The target was large ribosomal subunit protein uL22.

Target sequence: MGKPKREKNYECVSEAKYRFAPMPARKARLVCDLIRGKSVKEALDLLKLTHKPSAAPAVMKVLKSARANAVQKKVNDPDSLIVSQVFVDGAFMLKRLRAAPMGRAVRVRKRFCHITIRLNHA

Starting binder sequence: ERISFEEFKRRKREVQRELDRLFAEYLRGGVSEAEYERRMRRLIARMKAAYERLKPGQEALVARHYEQ

The two are predicted to dock like this:
Amino acid sequence: MGKPKREKNYECVSEAKYRFAPMPARKARLVCDLIRGKSVKEALDLLKLTHKPSAAPAVMKVLKSARANAVQKKVNDPDSLIVSQVFVDGAFMLKRLRAAPMGRAVRVRKRFCHITIRLNHA
Amino acid sequence: ERISFEEFKRRKREVQRELDRLFAEYLRGGVSEAEYERRMRRLIARMKAAYERLKPGQEALVARHYEQ
């Protein structure tokens, strides 16, 4: 029973996921596009400057987790690793109601997605 | 106990009905805001659990269905 040899595209130093992130996949993808191909250091700095109050902290959390996983694997200089893959998969949606002025209710769609970051050497 | 996309939709509709009833109860003053939030979180957790039971390959169908 041999595992198939992984294509080089699927080999990575470390990865992390945020499952069921409470945001639309499209919103998360916009932030993920900013860090694709950047070093961990560059990506963290960029995310600090990104004023997306829900998506930027979520992507930063995933990136920090991927970095921490690389540290556990004893990678020398984890900040120089490259965000080789980053992608977002949609999950599901629920319609939530909230109270509005004048006794009205407004419909809000609460969406969930999964964010994956993989790090590799340059 | 894996579930199909059709069964996932059925469970989502059930959760949605319960959420709508919970919100109506909240508007009538029958539950506090804190209790409303707690019960909503439990309903969301049921959906997450159902999602984890999807048959392999069904995740893409779910994503496409709710992307709209």

All structures and binding outcomes here are computational predictions, and none was measured experimentally.

## Round 1

M47W+E52N sent computed binding sharply down. Binder Met47 had rested against target Phe92 and Leu94, and binder Glu52 had formed a salt bridge with target Arg19. The variant could not be placed reliably, so crowding by tryptophan and loss of the charge pair remained only possible causes.

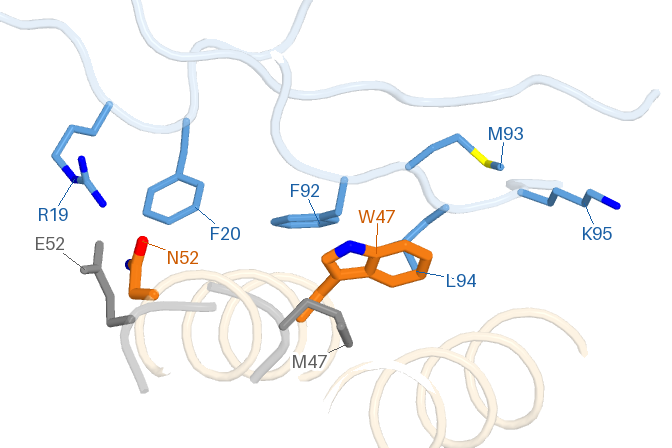
M47W+E52N overlaid on the parent pose, with old side chains gray, new ones orange and target residues, including Arg19, Phe20, Phe92 and Leu94, blue. Here and below, any dashes link polar atoms that lie close in one sampled model; some don't hold up in repeat predictions, and the text doesn't count them.

## Round 2

With M47A, computed binding went up, and the variant became the parent sequence. Alanine in helix 2 kept contact with target Phe92 but gave up Leu94, which binder Leu19 and Ile44 now reached. Binder Tyr51 also gained target Phe92, suggesting that a small side chain let its neighbours settle closer.

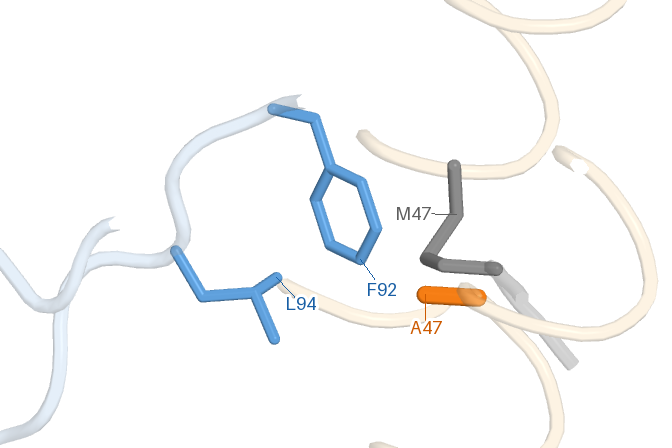
M47A beside target Phe92 and Leu94.

## Round 3

L27F+E67R raised computed binding, and both swaps were carried forward. In helix 1, the larger Phe27 lay against target Ala99 and Gly103, which leucine had only grazed. Binder position 67 stayed marginal to target Arg111. The ring was the likelier contributor, although neither swap was tested alone.

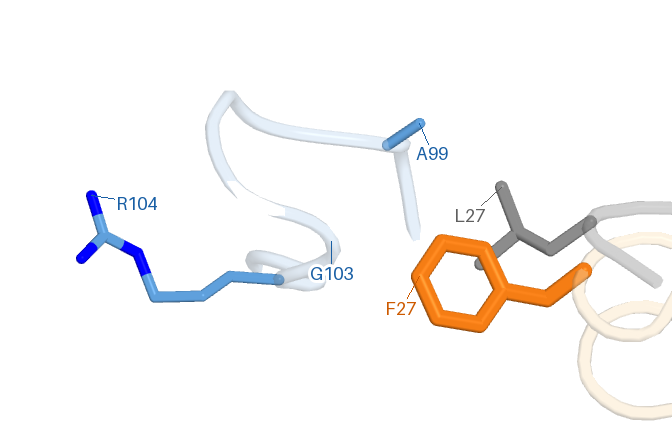
L27F with target Ala99, Gly103 and Arg104.

## Round 4

After Y36S+Q68Y, computed binding went far down. Binder Ser36 lost tyrosine's faint contact with target Leu97, while the binder's terminal Tyr68 settled against target Arg111. These modest changes did not explain so large a drop.

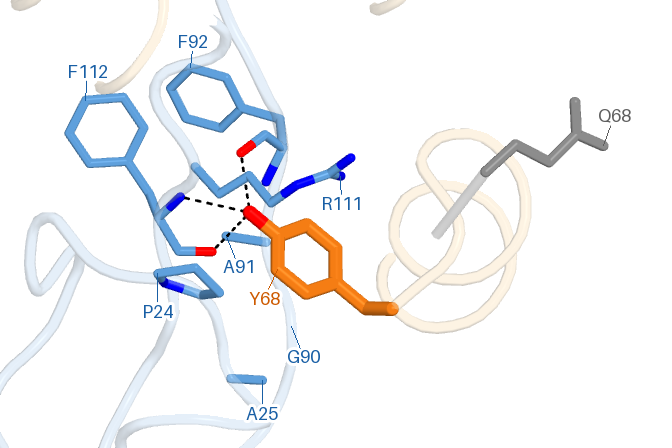
Q68Y near target Arg111 and Phe112, with the parent binder overlaid on the new pose.

## Round 5

F27E+Y66D brought computed binding steeply down. Binder Phe27 had covered target Ala99 and Gly103, and binder Tyr66 had met target Phe92 and Met93. Carboxylates would plausibly suit these nonpolar contacts poorly, but no dependable model of the complex emerged.

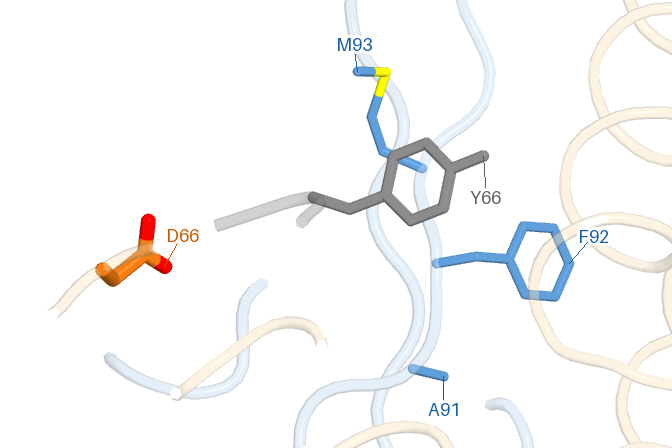
Y66D overlaid on the parent pose near target Ala91, Phe92 and Met93.

## Round 6

Computed binding went up with K12H+F23D, and both helix 1 swaps entered the parent sequence. His12 kept lysine's contact with target Leu94 and its hydrogen bond to the Met93 backbone, and added target Phe92. Asp23 gave up the ring's contacts with target Arg98 and Ala105 but formed a hydrogen bond to the Leu97 backbone. Either swap could have supplied the gain.

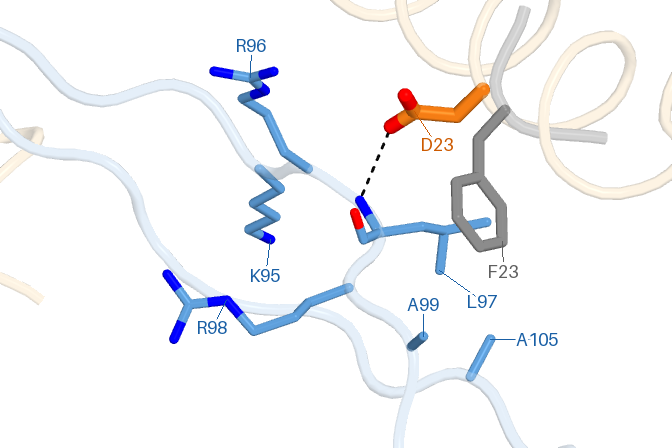
F23D among target Arg96, Leu97, Arg98 and Ala105.

## Round 7

L19D+Y51V drove computed binding far down. Binder Leu19 had leaned on target Leu94 and Arg96, while binder Tyr51 had touched target Phe20, Ala91 and Phe92 and hydrogen-bonded to His114. The variant's placement was uncertain, but a charge at one site and a lost ring at the other probably disrupted this packing.

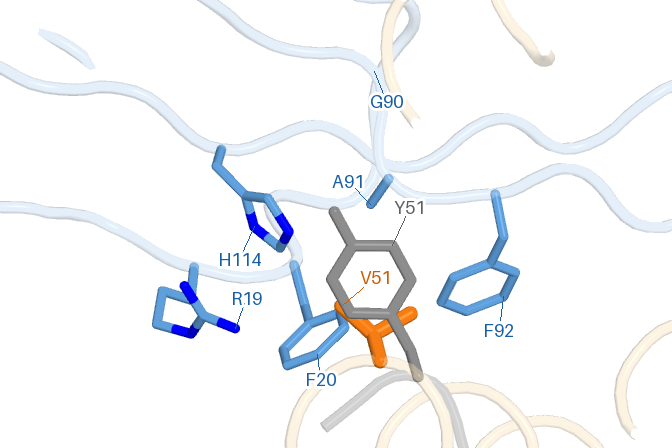
Y51V with target Phe20, Ala91, Phe92 and His114.

## Round 8

M40E+K48I left computed binding about level and was not retained. In helix 2, Glu40 kept methionine's contact with target Arg96 and added salt bridges to it and Lys110. Binder Ile48, like lysine, met target Phe20 and Phe92. The new charge pairs may only have repaid the cost of shedding water.

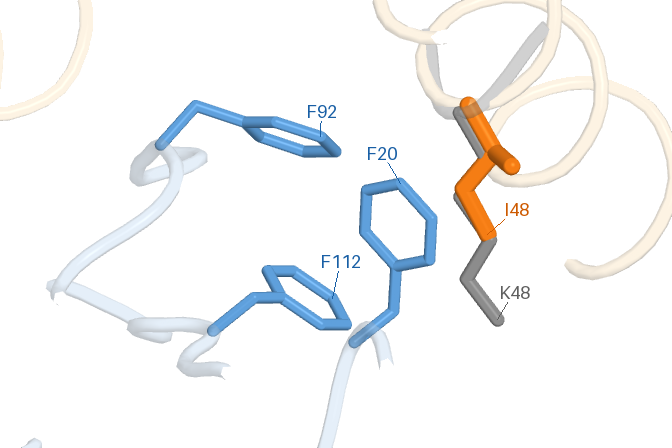
K48I beside target Phe20, Phe92 and Phe112.

## Round 9

D23Y took computed binding down. Tyrosine lay against target Arg96 and Leu97 but lacked aspartate's backbone hydrogen bond, and binder Phe27 lost target Ala99. This single swap suggested that a compact hydrogen-bond acceptor suited position 23 better than a ring.

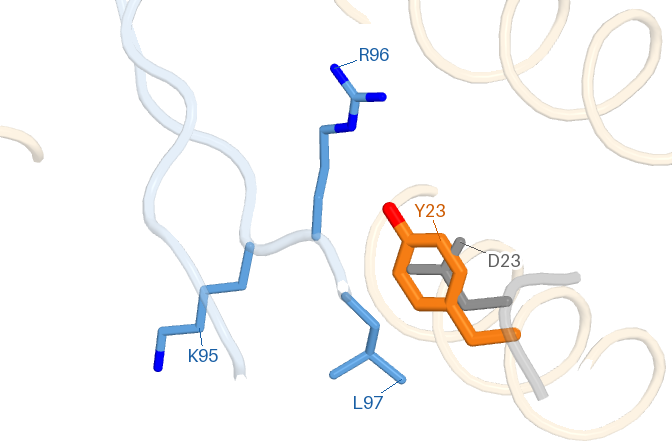
D23Y with target Lys95, Arg96 and Leu97.

## Round 10

Computed binding held roughly steady under K48M+Q68M, and the parent sequence stayed. Binder Met48 added target Phe112 to lysine's contacts. Binder Met68 exchanged backbone hydrogen bonds to target Arg109 and Arg111 for packing around Phe92, and binder Tyr66 and Arg67 lost their backbone bonds too. Gains and losses apparently cancelled.

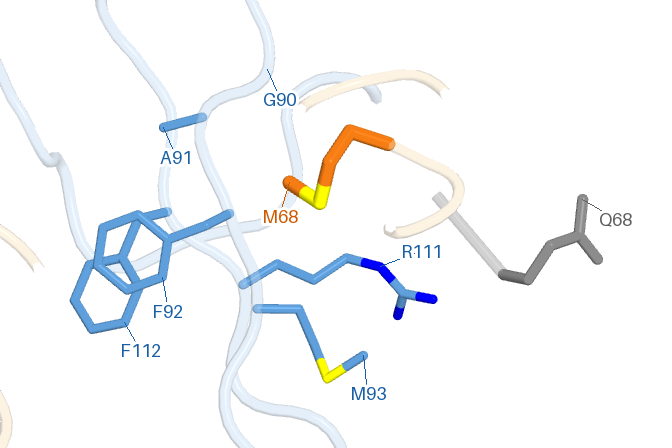
Q68M near target Gly90, Ala91, Phe92 and Arg111, with the parent binder overlaid on the new pose.

## Round 11

F27Y made little difference to computed binding and was set aside. The ring kept target Ala99, traded Ala105 for Leu97 and Arg98, and gained a hydrogen bond to the Ala99 backbone. Either aromatic residue seemed adequate here.

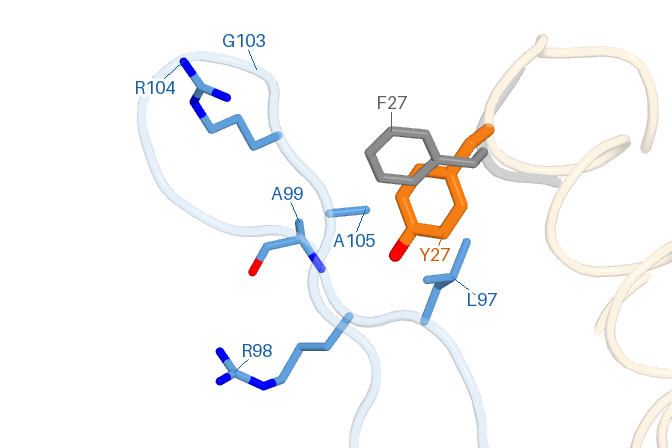
F27Y among target Leu97, Arg98, Ala99 and Ala105.

## Round 12

With K48I+K55E, computed binding was essentially unchanged, and neither swap was kept. Binder Ile48 preserved the contacts with target Phe20 and Phe92. Position 55, in a binder loop, made no lasting contact with either charge.

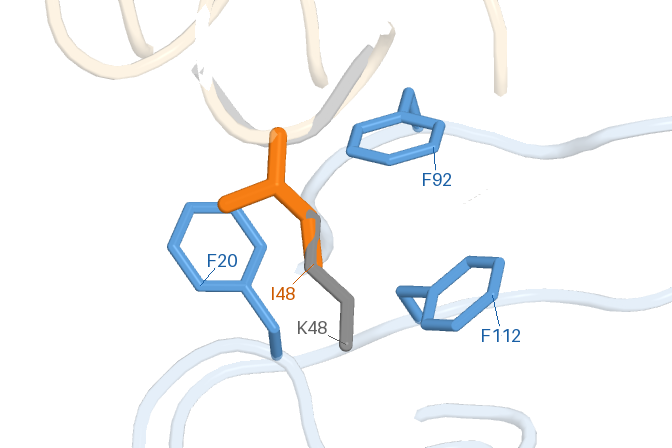
K48I near target Phe20, Phe92 and Phe112.

## Round 13

Q16N alone sent computed binding sharply down. In helix 1, asparagine retained the hydrogen bond to the backbone of target Lys95 but lost glutamine's packing against that residue. Binder Lys48 also lost target Phe92. Being one methylene shorter, asparagine may have held the bond at the expense of the wider fit.

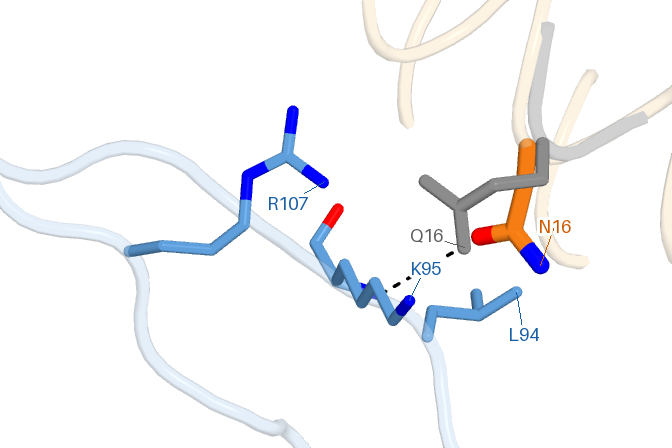
Q16N with target Leu94, Lys95 and Arg107.

## Round 14

K48I by itself left computed binding about where it was, so the parent sequence stood. Both side chains rested on target Phe20 and Phe92, implying that lysine contributed through its hydrocarbon stem rather than its charge.

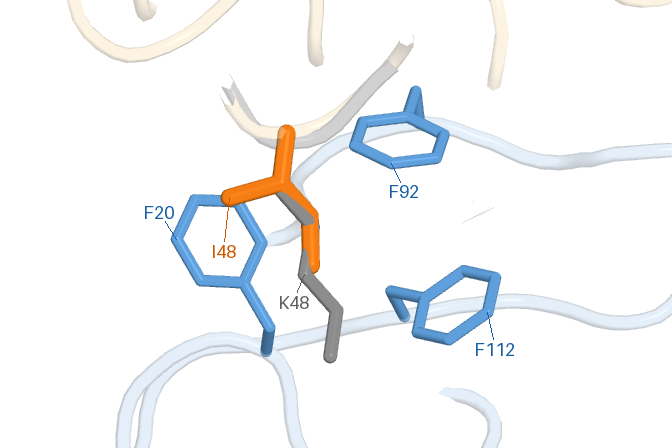
K48I with target Phe20, Phe92 and Phe112.

## Round 15

Q16D+F27E pushed computed binding far down. Binder Asp16 lost the hydrogen bond to target Lys95, and binder Glu27 only skimmed the surface the ring had covered. Binder Asp23 exchanged its bond to target Leu97 for a salt bridge with Arg107. Added negative charge seemed no substitute for close fit, even beside basic target residues.

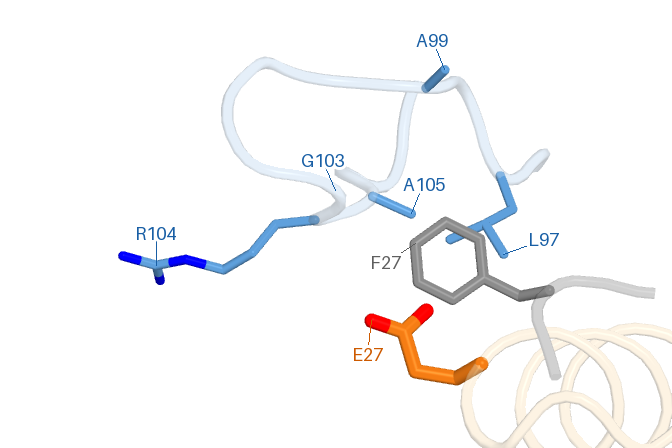
F27E near target Leu97, Ala99 and Ala105.

## Round 16

Computed binding went down with Q16E+F27Q. Binder Glu16 kept the backbone hydrogen bond to target Lys95 without the packing, and binder Gln27 lost the ring's hold on target Ala99 and Ala105. Preserved length at position 16 or neutrality at 27 might explain why the drop was smaller than in round 15.

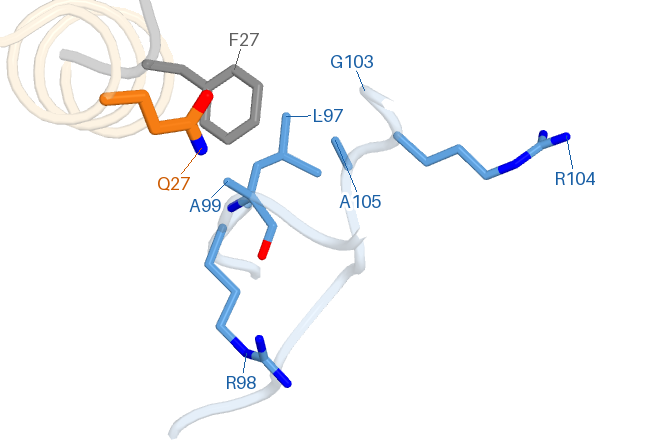
F27Q among target Leu97, Arg98, Ala99 and Ala105.

## Round 17

D23L+A63R lowered computed binding steeply. Binder Leu23 still touched target Leu97, but its side chain could not hydrogen-bond to the backbone. In helix 3, Arg63 gained a salt bridge with target Asp89, while binder Leu19, Lys48 and Tyr66 lost contacts. The result fitted a preference for aspartate at 23, though arginine's bulk could also have contributed.

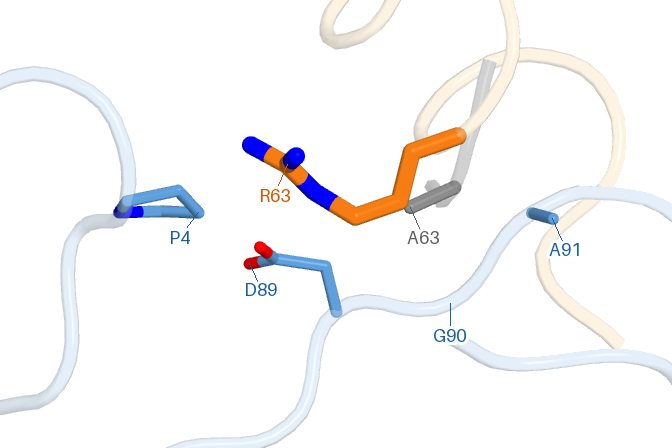
A63R beside target Asp89, Gly90 and Ala91.

## Round 18

Under Q16N+E52H, computed binding went far down. Binder Asn16 again kept its bond to target Lys95 without the packing, now touching Leu94 instead. Binder His52 stayed on target Phe20 but lost the salt bridge to Arg19. Because Q16N alone had caused a large drop, histidine's share was unclear.

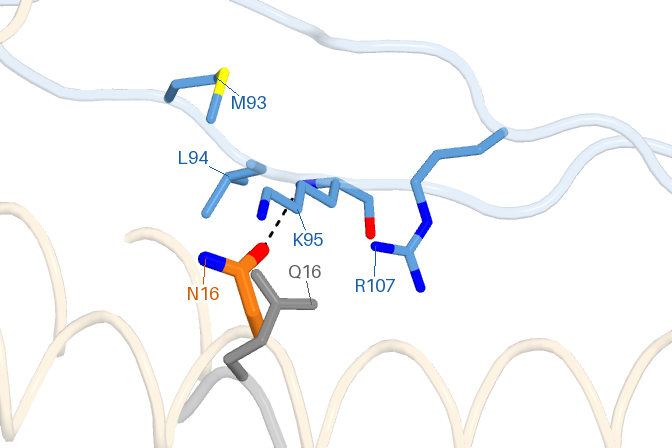
Q16N near target Met93, Leu94, Lys95 and Arg107.

## Round 19

E52H+V62Y also took computed binding sharply down. The salt bridge to target Arg19 disappeared again. In helix 3, Tyr62 engaged target Ala91 and the Phe92 backbone, which valine had scarcely reached, but binder Tyr51 lost its hydrogen bond to target His114. The missing charge pair, the added bulk or both may have been responsible.

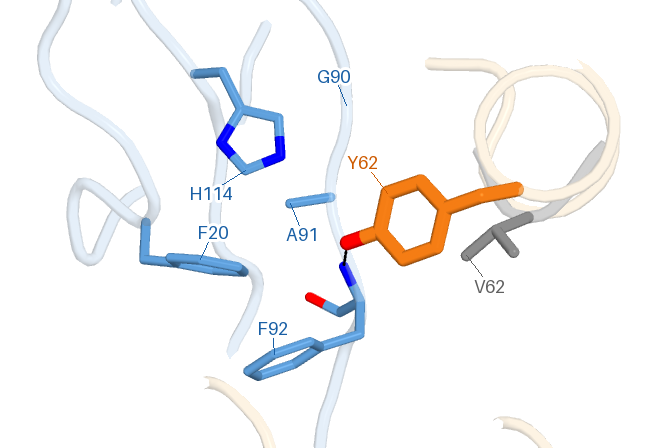
V62Y with target Ala91, Phe92 and His114.

## Final design and target preferences

The best design was the round 6 variant, carrying K12H+F23D+L27F+M47A+E67R, and its computed binding was far above that of the start.

Final binder sequence: ERISFEEFKRRHREVQRELDRLDAEYFRGGVSEAEYERRMRRLIARAKAAYERLKPGQEALVARHYRQ

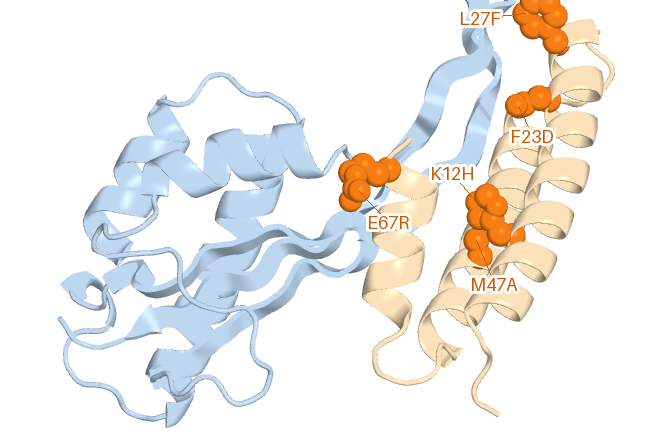
The final complex, with the target pale blue, the binder pale orange and side chains that differ from the start shown as orange spheres.

The predictions favored a binder that combined nonpolar packing on the target's strands with hydrogen bonds to their backbone. In helix 1, His12, Gln16 and Asp23 bonded to the backbone of target Met93, Lys95 and Leu97, respectively, while binder Phe8 and Leu19 covered target Phe92 and Leu94. Glutamine was preferred at 16, aspartate at 23, and phenylalanine or tyrosine at 27, beside target Ala99.

In helix 2, the models favored small Ala47 against target Phe92, aromatic Tyr51 beside target Phe20 and His114, and acidic Glu52 opposite target Arg19, although the last two were only changed in paired swaps. Binder position 48 accepted lysine, isoleucine or methionine, and binder residues 66 to 68 made backbone hydrogen bonds to target Arg111.

The predictions argued against shortening Gln16 or placing large hydrophobic residues at 23 and, on paired evidence, against acids at binder packing positions 19, 27 and 66. Extra salt bridges brought no computed gain in the variants that formed them in rounds 8, 15 and 17.